Side-chain swaps in a minibinder against a glutaredoxin family protein

The target is a glutaredoxin family protein from Planctomycetia, possibly a single domain of it: MRGEGLRMSWNWLTFWRPQKKLTEWQVVMYTRHGCHLCEQAWQQLEQAQQCYHFALHQVDIDSEARLAREYGACVPVVVINGRVRFRGLLNPVLLKRLLEGASAQRP

The starting design is a minibinder of 67 residues: QKNYYVQFEEDNEVVFKMEMSDGTEVNAFYNKKTGKFKVTKNDYDPDYVIEKYDDEAREIIEEYLAQ

Predicted structure:
Amino acid sequence: MRGEGLRMSWNWLTFWRPQKKLTEWQVVMYTRHGCHLCEQAWQQLEQAQQCYHFALHQVDIDSEARLAREYGACVPVVVINGRVRFRGLLNPVLLKRLLEGASAQRP
Amino acid sequence: QKNYYVQFEEDNEVVFKMEMSDGTEVNAFYNKKTGKFKVTKNDYDPDYVIEKYDDEAREIIEEYLAQ
């Protein structure tokens, strides 16, 4: 049985061709109910996680007033290794570039 | 209050989402190494460059850099 089972598609596996594992990387997506861009971003992050193996977490910004004030106008917000990398739109081309290029830096 | 936000950032590039004074929403791709930028209408399409907004985008980028 492969990781995600039979629902996997060649399209996303071809795009997310992993060059290395990023198992010590921490990726957090801040999200809100009813956010369609957040759902799209989450699907992209889950697909990338299956190929790069980073830790992936979702945080509802309405669970904490500070987060709602900070991120409420710009969800999804994607934080990678403690740094905000994306706001408003998760561009998969830019994400792939970050995962492939920035992973050459010492964590 | 702000008419822009940083949509994507890495060591060599910042991608902004900006609202121009006429209400138009654009992206600006700023290269940190060269100091050059370009403005596009689409979220990620460097081939659809718009020069009309260069002066406004430059002012916004300069404000960002001064922080």

Every structure and binding outcome described here is a computational prediction, and none has been measured.

How would you characterise the binding outcome of Glu10Asp in the binder? Predicted binding is about unchanged. Glu10, in a loop, forms a salt bridge with the target's Arg97. The shorter aspartate keeps the charge but only grazes the target's Arg85, and the binder's Tyr5 loses its contact with target Arg87. That salt bridge therefore seems dispensable here. The starting design remains the running best.

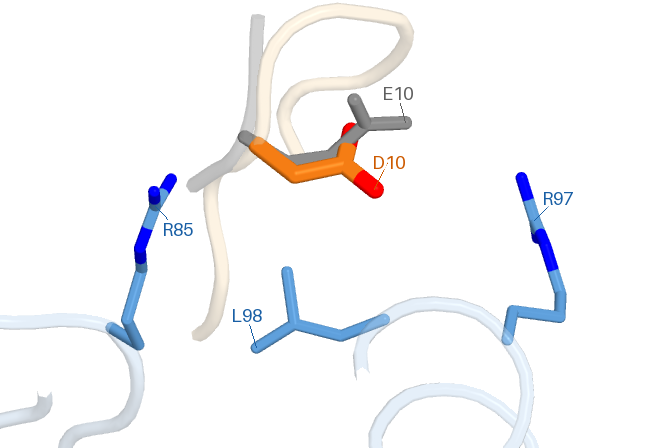
Glu10Asp near Arg85, Arg97 and Leu98, with the old side chain gray, the new one orange and the target's residues blue. In every panel, a dashed line is a polar contact in that particular model; the text counts only contacts that most of the models share.

Do Val6Ile and Tyr44Leu together leave the binder's affinity intact? Yes, predicted affinity is about the same. Val6, in the first strand, hydrogen-bonds to the target's Arg87 through the backbone, and the loop residue Tyr44 just brushes target Asn91. The mutant cannot be placed reliably on the target, so its contacts are unknown and the tie deserves caution. Neither swap is kept.

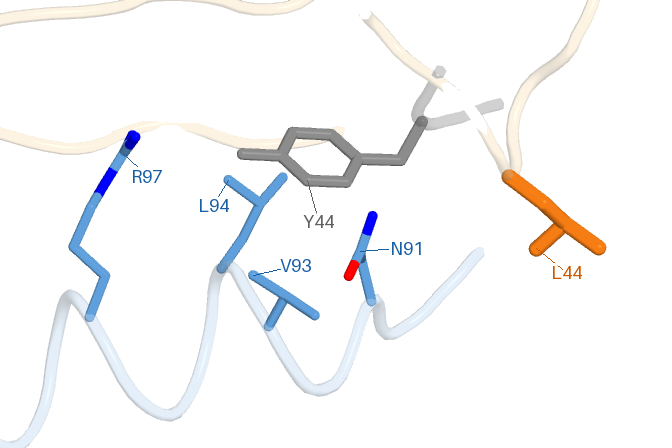
Tyr44Leu, laid onto the earlier design's pose, with the target's Asn91, Val93, Leu94 and Arg97.

Is Phe8Met favourable or unfavourable for binding? It is predicted to be unfavourable. Phe8, in the first strand, rests against the target's Phe86 and Leu94, while the mutant's binding position is uncertain. Methionine is also hydrophobic, but its flexible chain probably covers this patch less well than a flat, rigid ring. Phe8 stays.

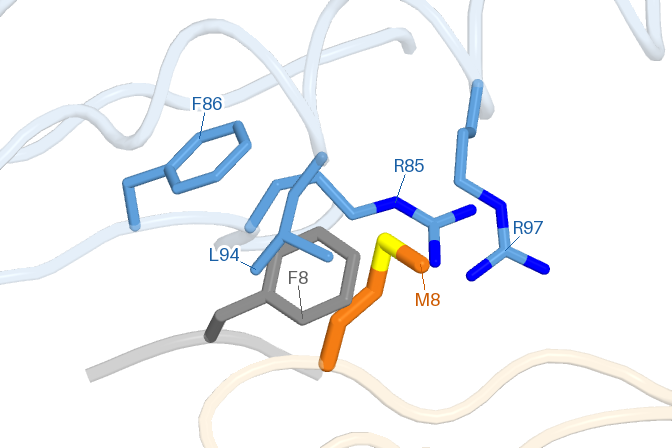
Phe8Met with the target's Arg85, Phe86, Leu94 and Arg97.

What is the binding outcome of Asp43Asn? Modelled binding hardly changes. In its loop, Asp43 lies against the target's Leu89. Asn43 instead makes a backbone hydrogen bond to target Asn91, and the binder's Val15 gains a contact with target Leu94. The negative charge appears unnecessary, but removing it brings no advantage, and the swap is not kept.

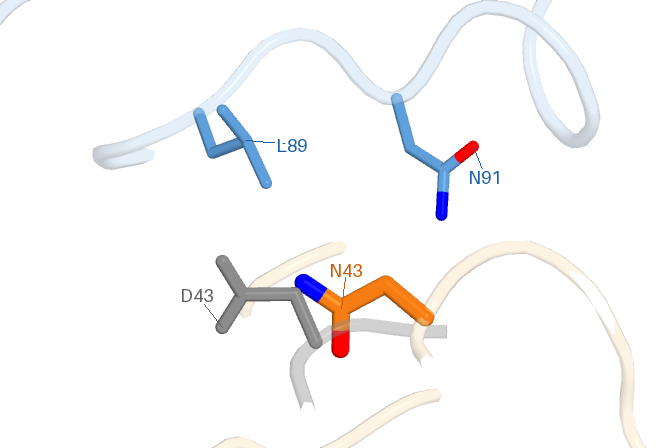
Asp43Asn beside the target's Leu89 and Asn91.

Does affinity survive the pair Tyr4Trp and Gln7Asn? It does, and is actually predicted to increase. Position 4, in the first strand, has no lasting contact with the target before or after. Gln7 pairs backbone to backbone with the target's Arg87 and leans on Leu89. Asn7 keeps the pairing and adds side-chain hydrogen bonds to the backbone of both residues.

The shorter amide plausibly sits at the right distance for those bonds, although neither swap is tested alone and Trp4 could help indirectly. Both are carried into the new running best.

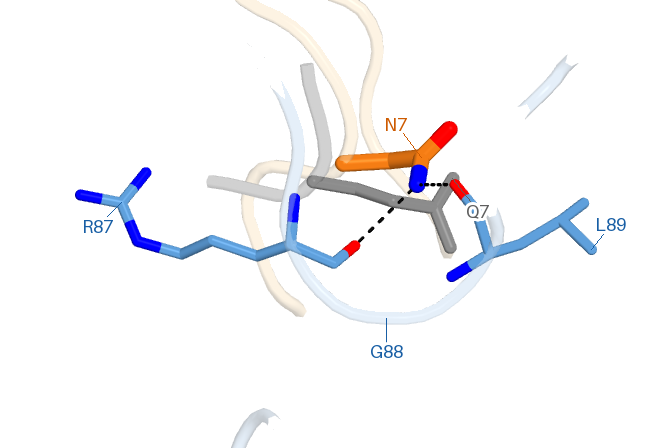
Gln7Asn with the target's Arg87, Gly88 and Leu89.

Is Tyr44Lys favourable or unfavourable? Neither; it looks neutral in the prediction. In the running best, Tyr44 lies across the target's Asn91, Pro92 and Val93. Lysine makes no persistent contact, while the binder's Phe8 picks up target Leu98. That gain may offset the loss, or the ring may simply contribute little. Tyr44 is retained.

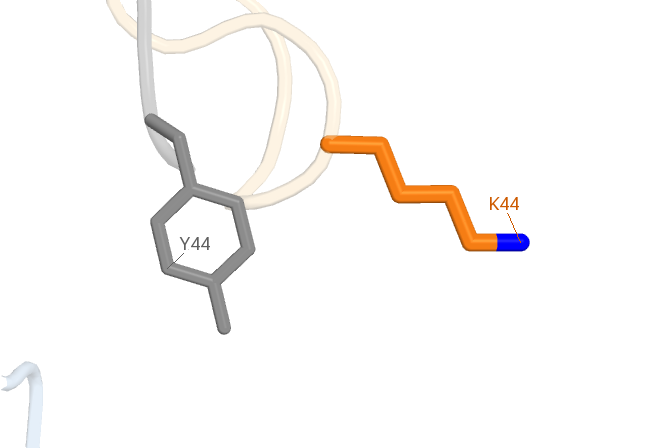
Tyr44Lys, with the old binder laid onto the new pose and no target residue near enough to be drawn.

How would you characterise the combined outcome of Asn7Val, Glu10Asp and Asp43Gln? Predicted binding is severely impaired. The swaps touch Asn7's hydrogen bonds to the target's Arg87 and Leu89, Glu10's salt bridge to Arg97, and Asp43's contacts with Leu89 and Asn91. No dependable arrangement emerges for the mutant. Valine is a natural suspect, since its side chain cannot hydrogen-bond and Glu10Asp was tolerated earlier, but the effects cannot be separated. All three are dropped.

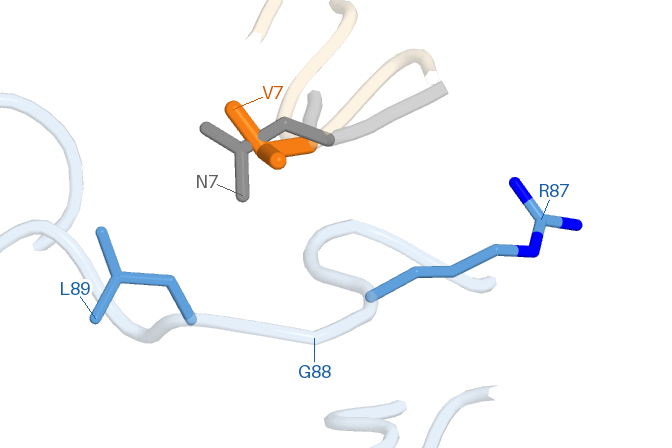
Asn7Val with the target's Arg87, Gly88 and Leu89.

Does Asp11Ser leave affinity intact? Yes, computed affinity is essentially intact. The loop residue Asp11 forms a salt bridge with the target's Arg83, whereas serine makes only glancing contact with Arg85. Exposed salt bridges often add little because water competes for both charges, which may be the case here. The running best keeps Asp11.

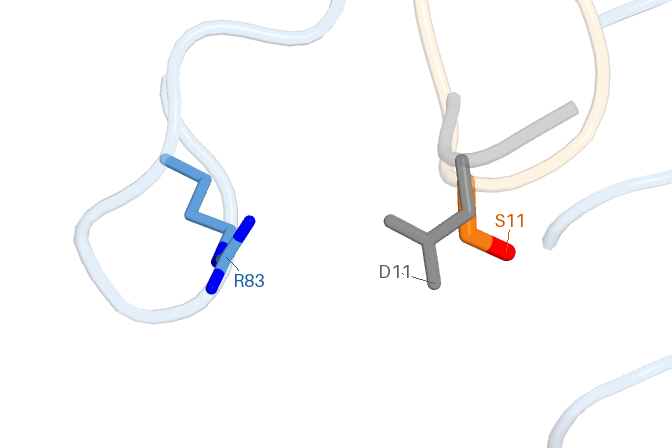
Asp11Ser near the target's Arg83.

Are Tyr5Trp and Lys17His together favourable or unfavourable? Unfavourable, by prediction. Tyr5, in the first strand, skims the target's Arg87, Gly88 and Leu89, and Lys17, in the second, only just reaches Leu89. How the mutant docks is unclear, and such light contacts explain neither the loss nor which swap causes it. Both are set aside.

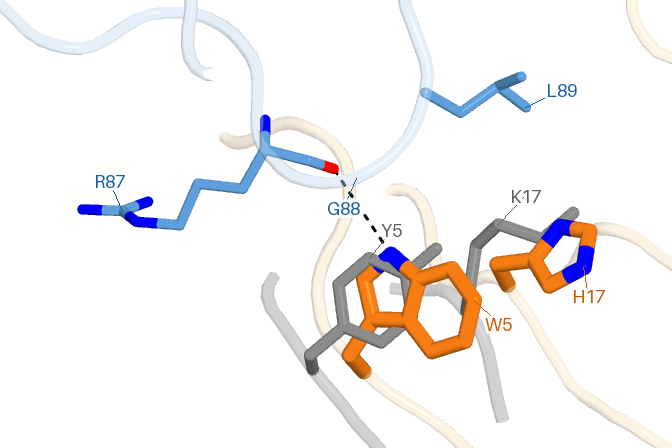
Tyr5Trp and Lys17His with the target's Arg87, Gly88 and Leu89.

What does Glu10Trp do to binding? It greatly impairs predicted binding. The salt bridge to the target's Arg97 is no longer possible, and the model finds no convincing placement. Since aspartate lost that bridge in the first mutant at no clear cost, the likelier problem is a bulky, uncharged ring in a loop that faces target arginines. Glu10 stays.

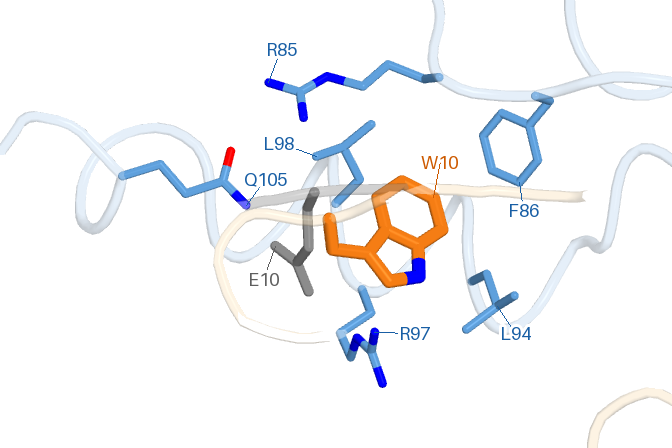
Glu10Trp, laid onto the earlier design's pose, with target residues including Arg85, Phe86, Arg97 and Leu98.

Is affinity preserved with Glu9Ala? No, predicted affinity drops. Glu9, in the first strand, holds the target's Arg85 through backbone hydrogen bonds, and the mutant's position is poorly defined. Alanine could make the same bonds, so the contacts alone do not explain the drop. It may support the strand less well, or the binder may miss a negative charge near the target's arginines. The swap is discarded.

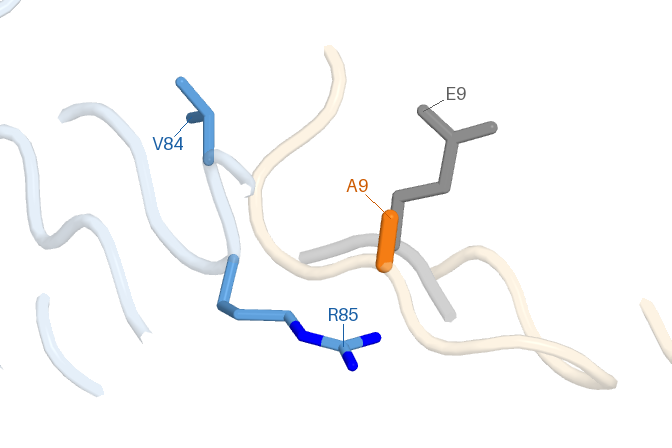
Glu9Ala beside the target's Val84 and Arg85.

Is Lys17Glu favourable or unfavourable? The prediction is unfavourable. Lys17 has only a marginal contact with the target's Leu89, and the mutant yields no trustworthy complex, so the cause is unclear. The earlier histidine mutant also fared worse, and lysine's long chain or positive charge may matter within the acidic binder itself. Adding acid evidently does not help everywhere, and Lys17 remains.

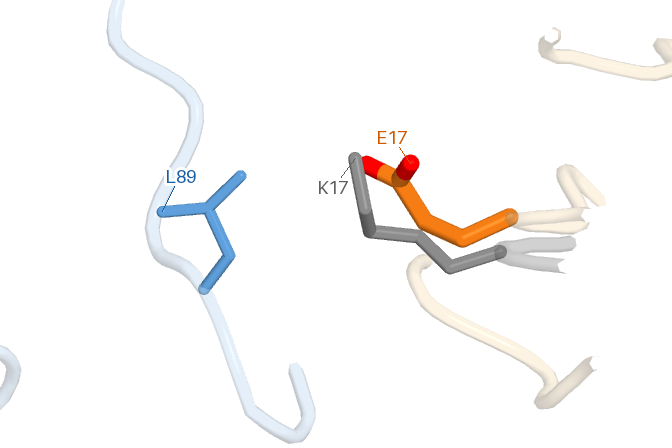
Lys17Glu near the target's Leu89.

How would you characterise the outcome of Glu13Leu? Predicted binding improves. Glu13, in the second strand, forms a salt bridge with the target's Arg97. Leucine packs against that same arginine, and the binder's Lys17 now settles onto target Leu89. Arginine has a hydrocarbon stem beneath its charged tip, and covering it is probably worth more here than a further charge pair. This mutant becomes the running best.

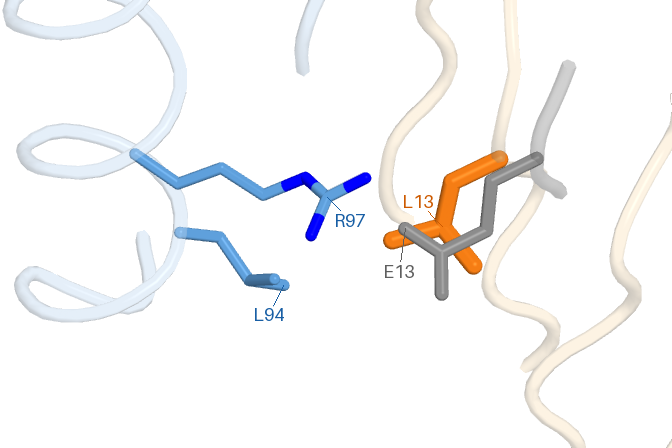
Glu13Leu with the target's Leu94 and Arg97.

Does Asn7Leu leave affinity intact? No, predicted affinity falls sharply. Leucine is close to asparagine in size and shape, but its side chain cannot hydrogen-bond to the backbone of the target's Arg87 and Leu89, and the mutant has no well-defined binding mode. This lone swap suggests that the site needs an amide, as both asparagine and the original glutamine supply, despite the hydrophobic Leu89 next door. Asn7 is kept.

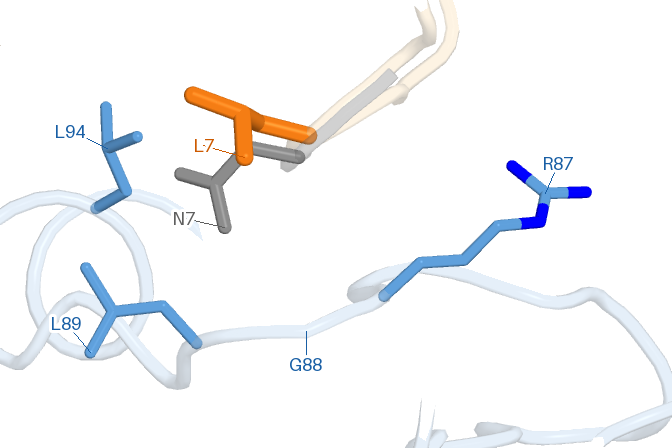
Asn7Leu with the target's Arg87, Gly88, Leu89 and Leu94.

Is the pair Asn7Tyr and Tyr44Asp favourable or unfavourable? It is predicted to be strongly unfavourable. The mutant gives up both the amide that binds the target's backbone and the ring that covers target Asn91, Pro92 and Val93, and it cannot be positioned with confidence. Position 44 has tolerated lysine, so position 7 is the likelier culprit, though aspartate may do harm of its own. Neither swap is carried forward.

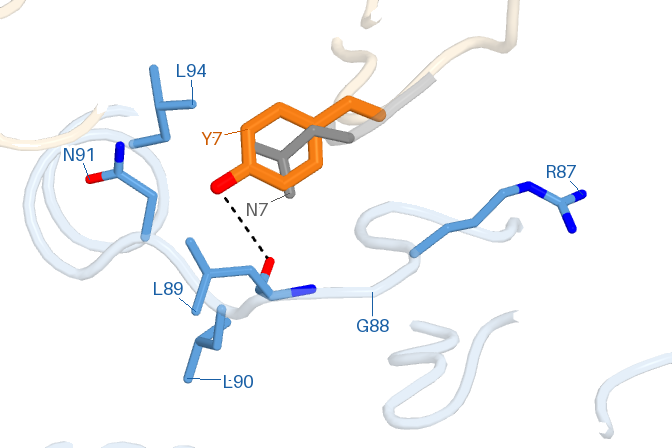
Asn7Tyr with target residues including Arg87, Gly88, Leu89 and Asn91.

What is the outcome of Glu10Asp on the present running best, which carries Trp4, Asn7 and Leu13? Predicted binding is about unchanged. This time aspartate keeps the salt bridge that glutamate makes with the target's Arg97. Either acid seems to serve, and the running best stays as it is.

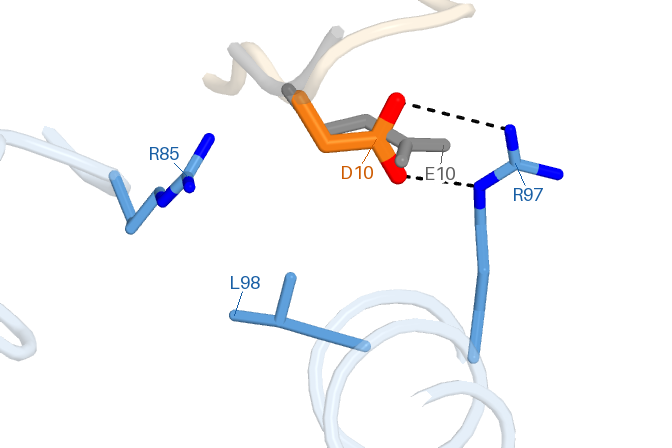
Glu10Asp with the target's Arg85, Arg97 and Leu98.

Do Phe8Tyr, Glu10Asp and Asn12Glu together leave affinity intact? Predicted affinity actually increases. Tyr8 keeps the ring's contacts with the target's Phe86 and Leu94 but loses Leu98, and Asp10 maintains the salt bridge to Arg97. In the same loop, Asn12 has no stable target contact, whereas Glu12 forms its own salt bridge with Arg97.

Because Glu10Asp alone was neutral, the new charge pair is an appealing explanation, but Tyr8 or the combination could be responsible. All three swaps enter the running best.

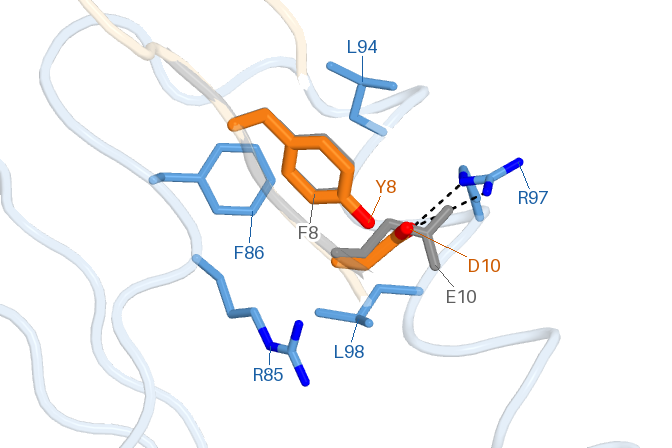
Phe8Tyr and Glu10Asp with the target's Arg85, Phe86, Leu94, Arg97 and Leu98.

Are Val6Leu and Asp11Asn together favourable or unfavourable? Very unfavourable, according to the prediction. Val6 is only lightly in touch with the target's Arg87, Asp11 forms the salt bridge to Arg83, and the mutant's placement is unreliable. Serine gave up that bridge harmlessly in an earlier design, so its loss is not an obvious explanation. Leucine may suit the strand less well than beta-branched valine, but neither swap is isolated. Both are dropped.

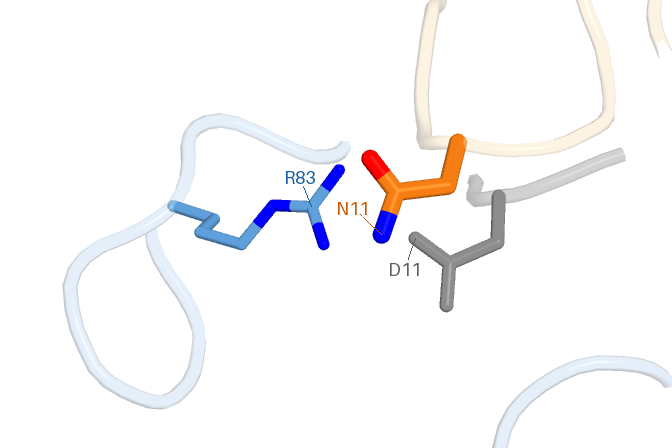
Asp11Asn, laid onto the earlier design's pose, near the target's Arg83.

How would you characterise the outcome of Tyr5Phe with Asp10Asn? Predicted binding is greatly impaired. Tyr5, which grazes the target's Arg87, loses its hydroxyl, and Asp10 loses the charge that pairs with Arg97. No credible complex is found. A need for acid at position 10 would fit the aspartate and tryptophan mutants too, but both mutants that alter Tyr5 also fare worse, so the cause stays open. Neither swap is kept.

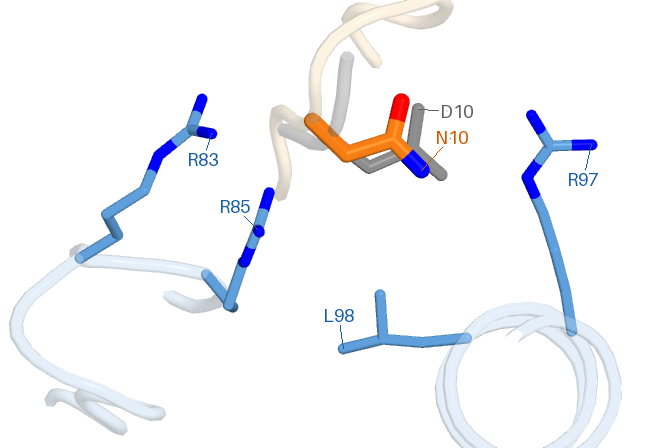
Asp10Asn, laid onto the earlier design's pose, with the target's Arg83, Arg85, Arg97 and Leu98.

The best design overall carries Tyr4Trp, Gln7Asn, Phe8Tyr, Glu10Asp, Asn12Glu and Glu13Leu. It is predicted to bind far better than the starting design, with a confidently modelled interface: QKNWYVNYEDDELVVFKMEMSDGTEVNAFYNKKTGKFKVTKNDYDPDYVIEKYDDEAREIIEEYLAQ

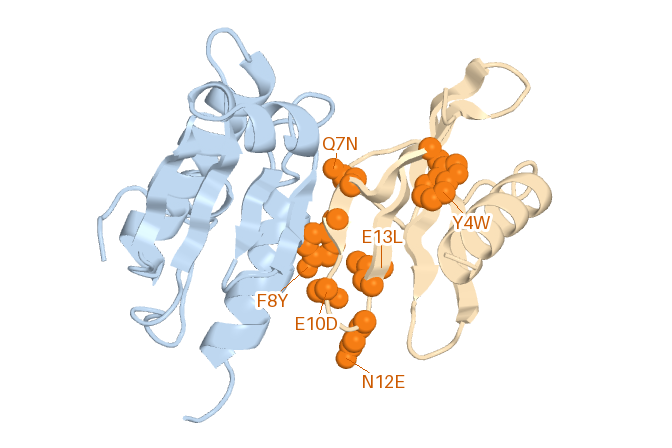
The whole final complex, with the target pale blue, the binder pale orange and the side chains that differ from the start as orange spheres.

The predictions favour a binder whose first strand pairs with the target's strand at Arg85 and Arg87, through binder positions 9 and 7. Position 7 does best in designs with asparagine, whose amide reaches the backbone of target Arg87 and Leu89. Position 8 suits an aromatic ring over target Phe86 and Leu94, and position 9 prefers glutamate to alanine. Around the target's Arg97, the favoured arrangement is acids at binder positions 10 and 12 with leucine at 13.

The binder's Val15 and Lys17 add packing against target Leu94 and Leu89, and Lys17 is best retained. Binder positions 11, 43 and 44 also touch the target, but each accepts a single swap with little predicted change.

The predictions argue against hydrophobic side chains at binder position 7, methionine at 8, alanine at 9, tryptophan at 10 and glutamate at 17. They also advise caution with removing the charge at 10, altering Tyr5 or putting leucine at 6, although the evidence there comes from swaps that change more than one thing at once.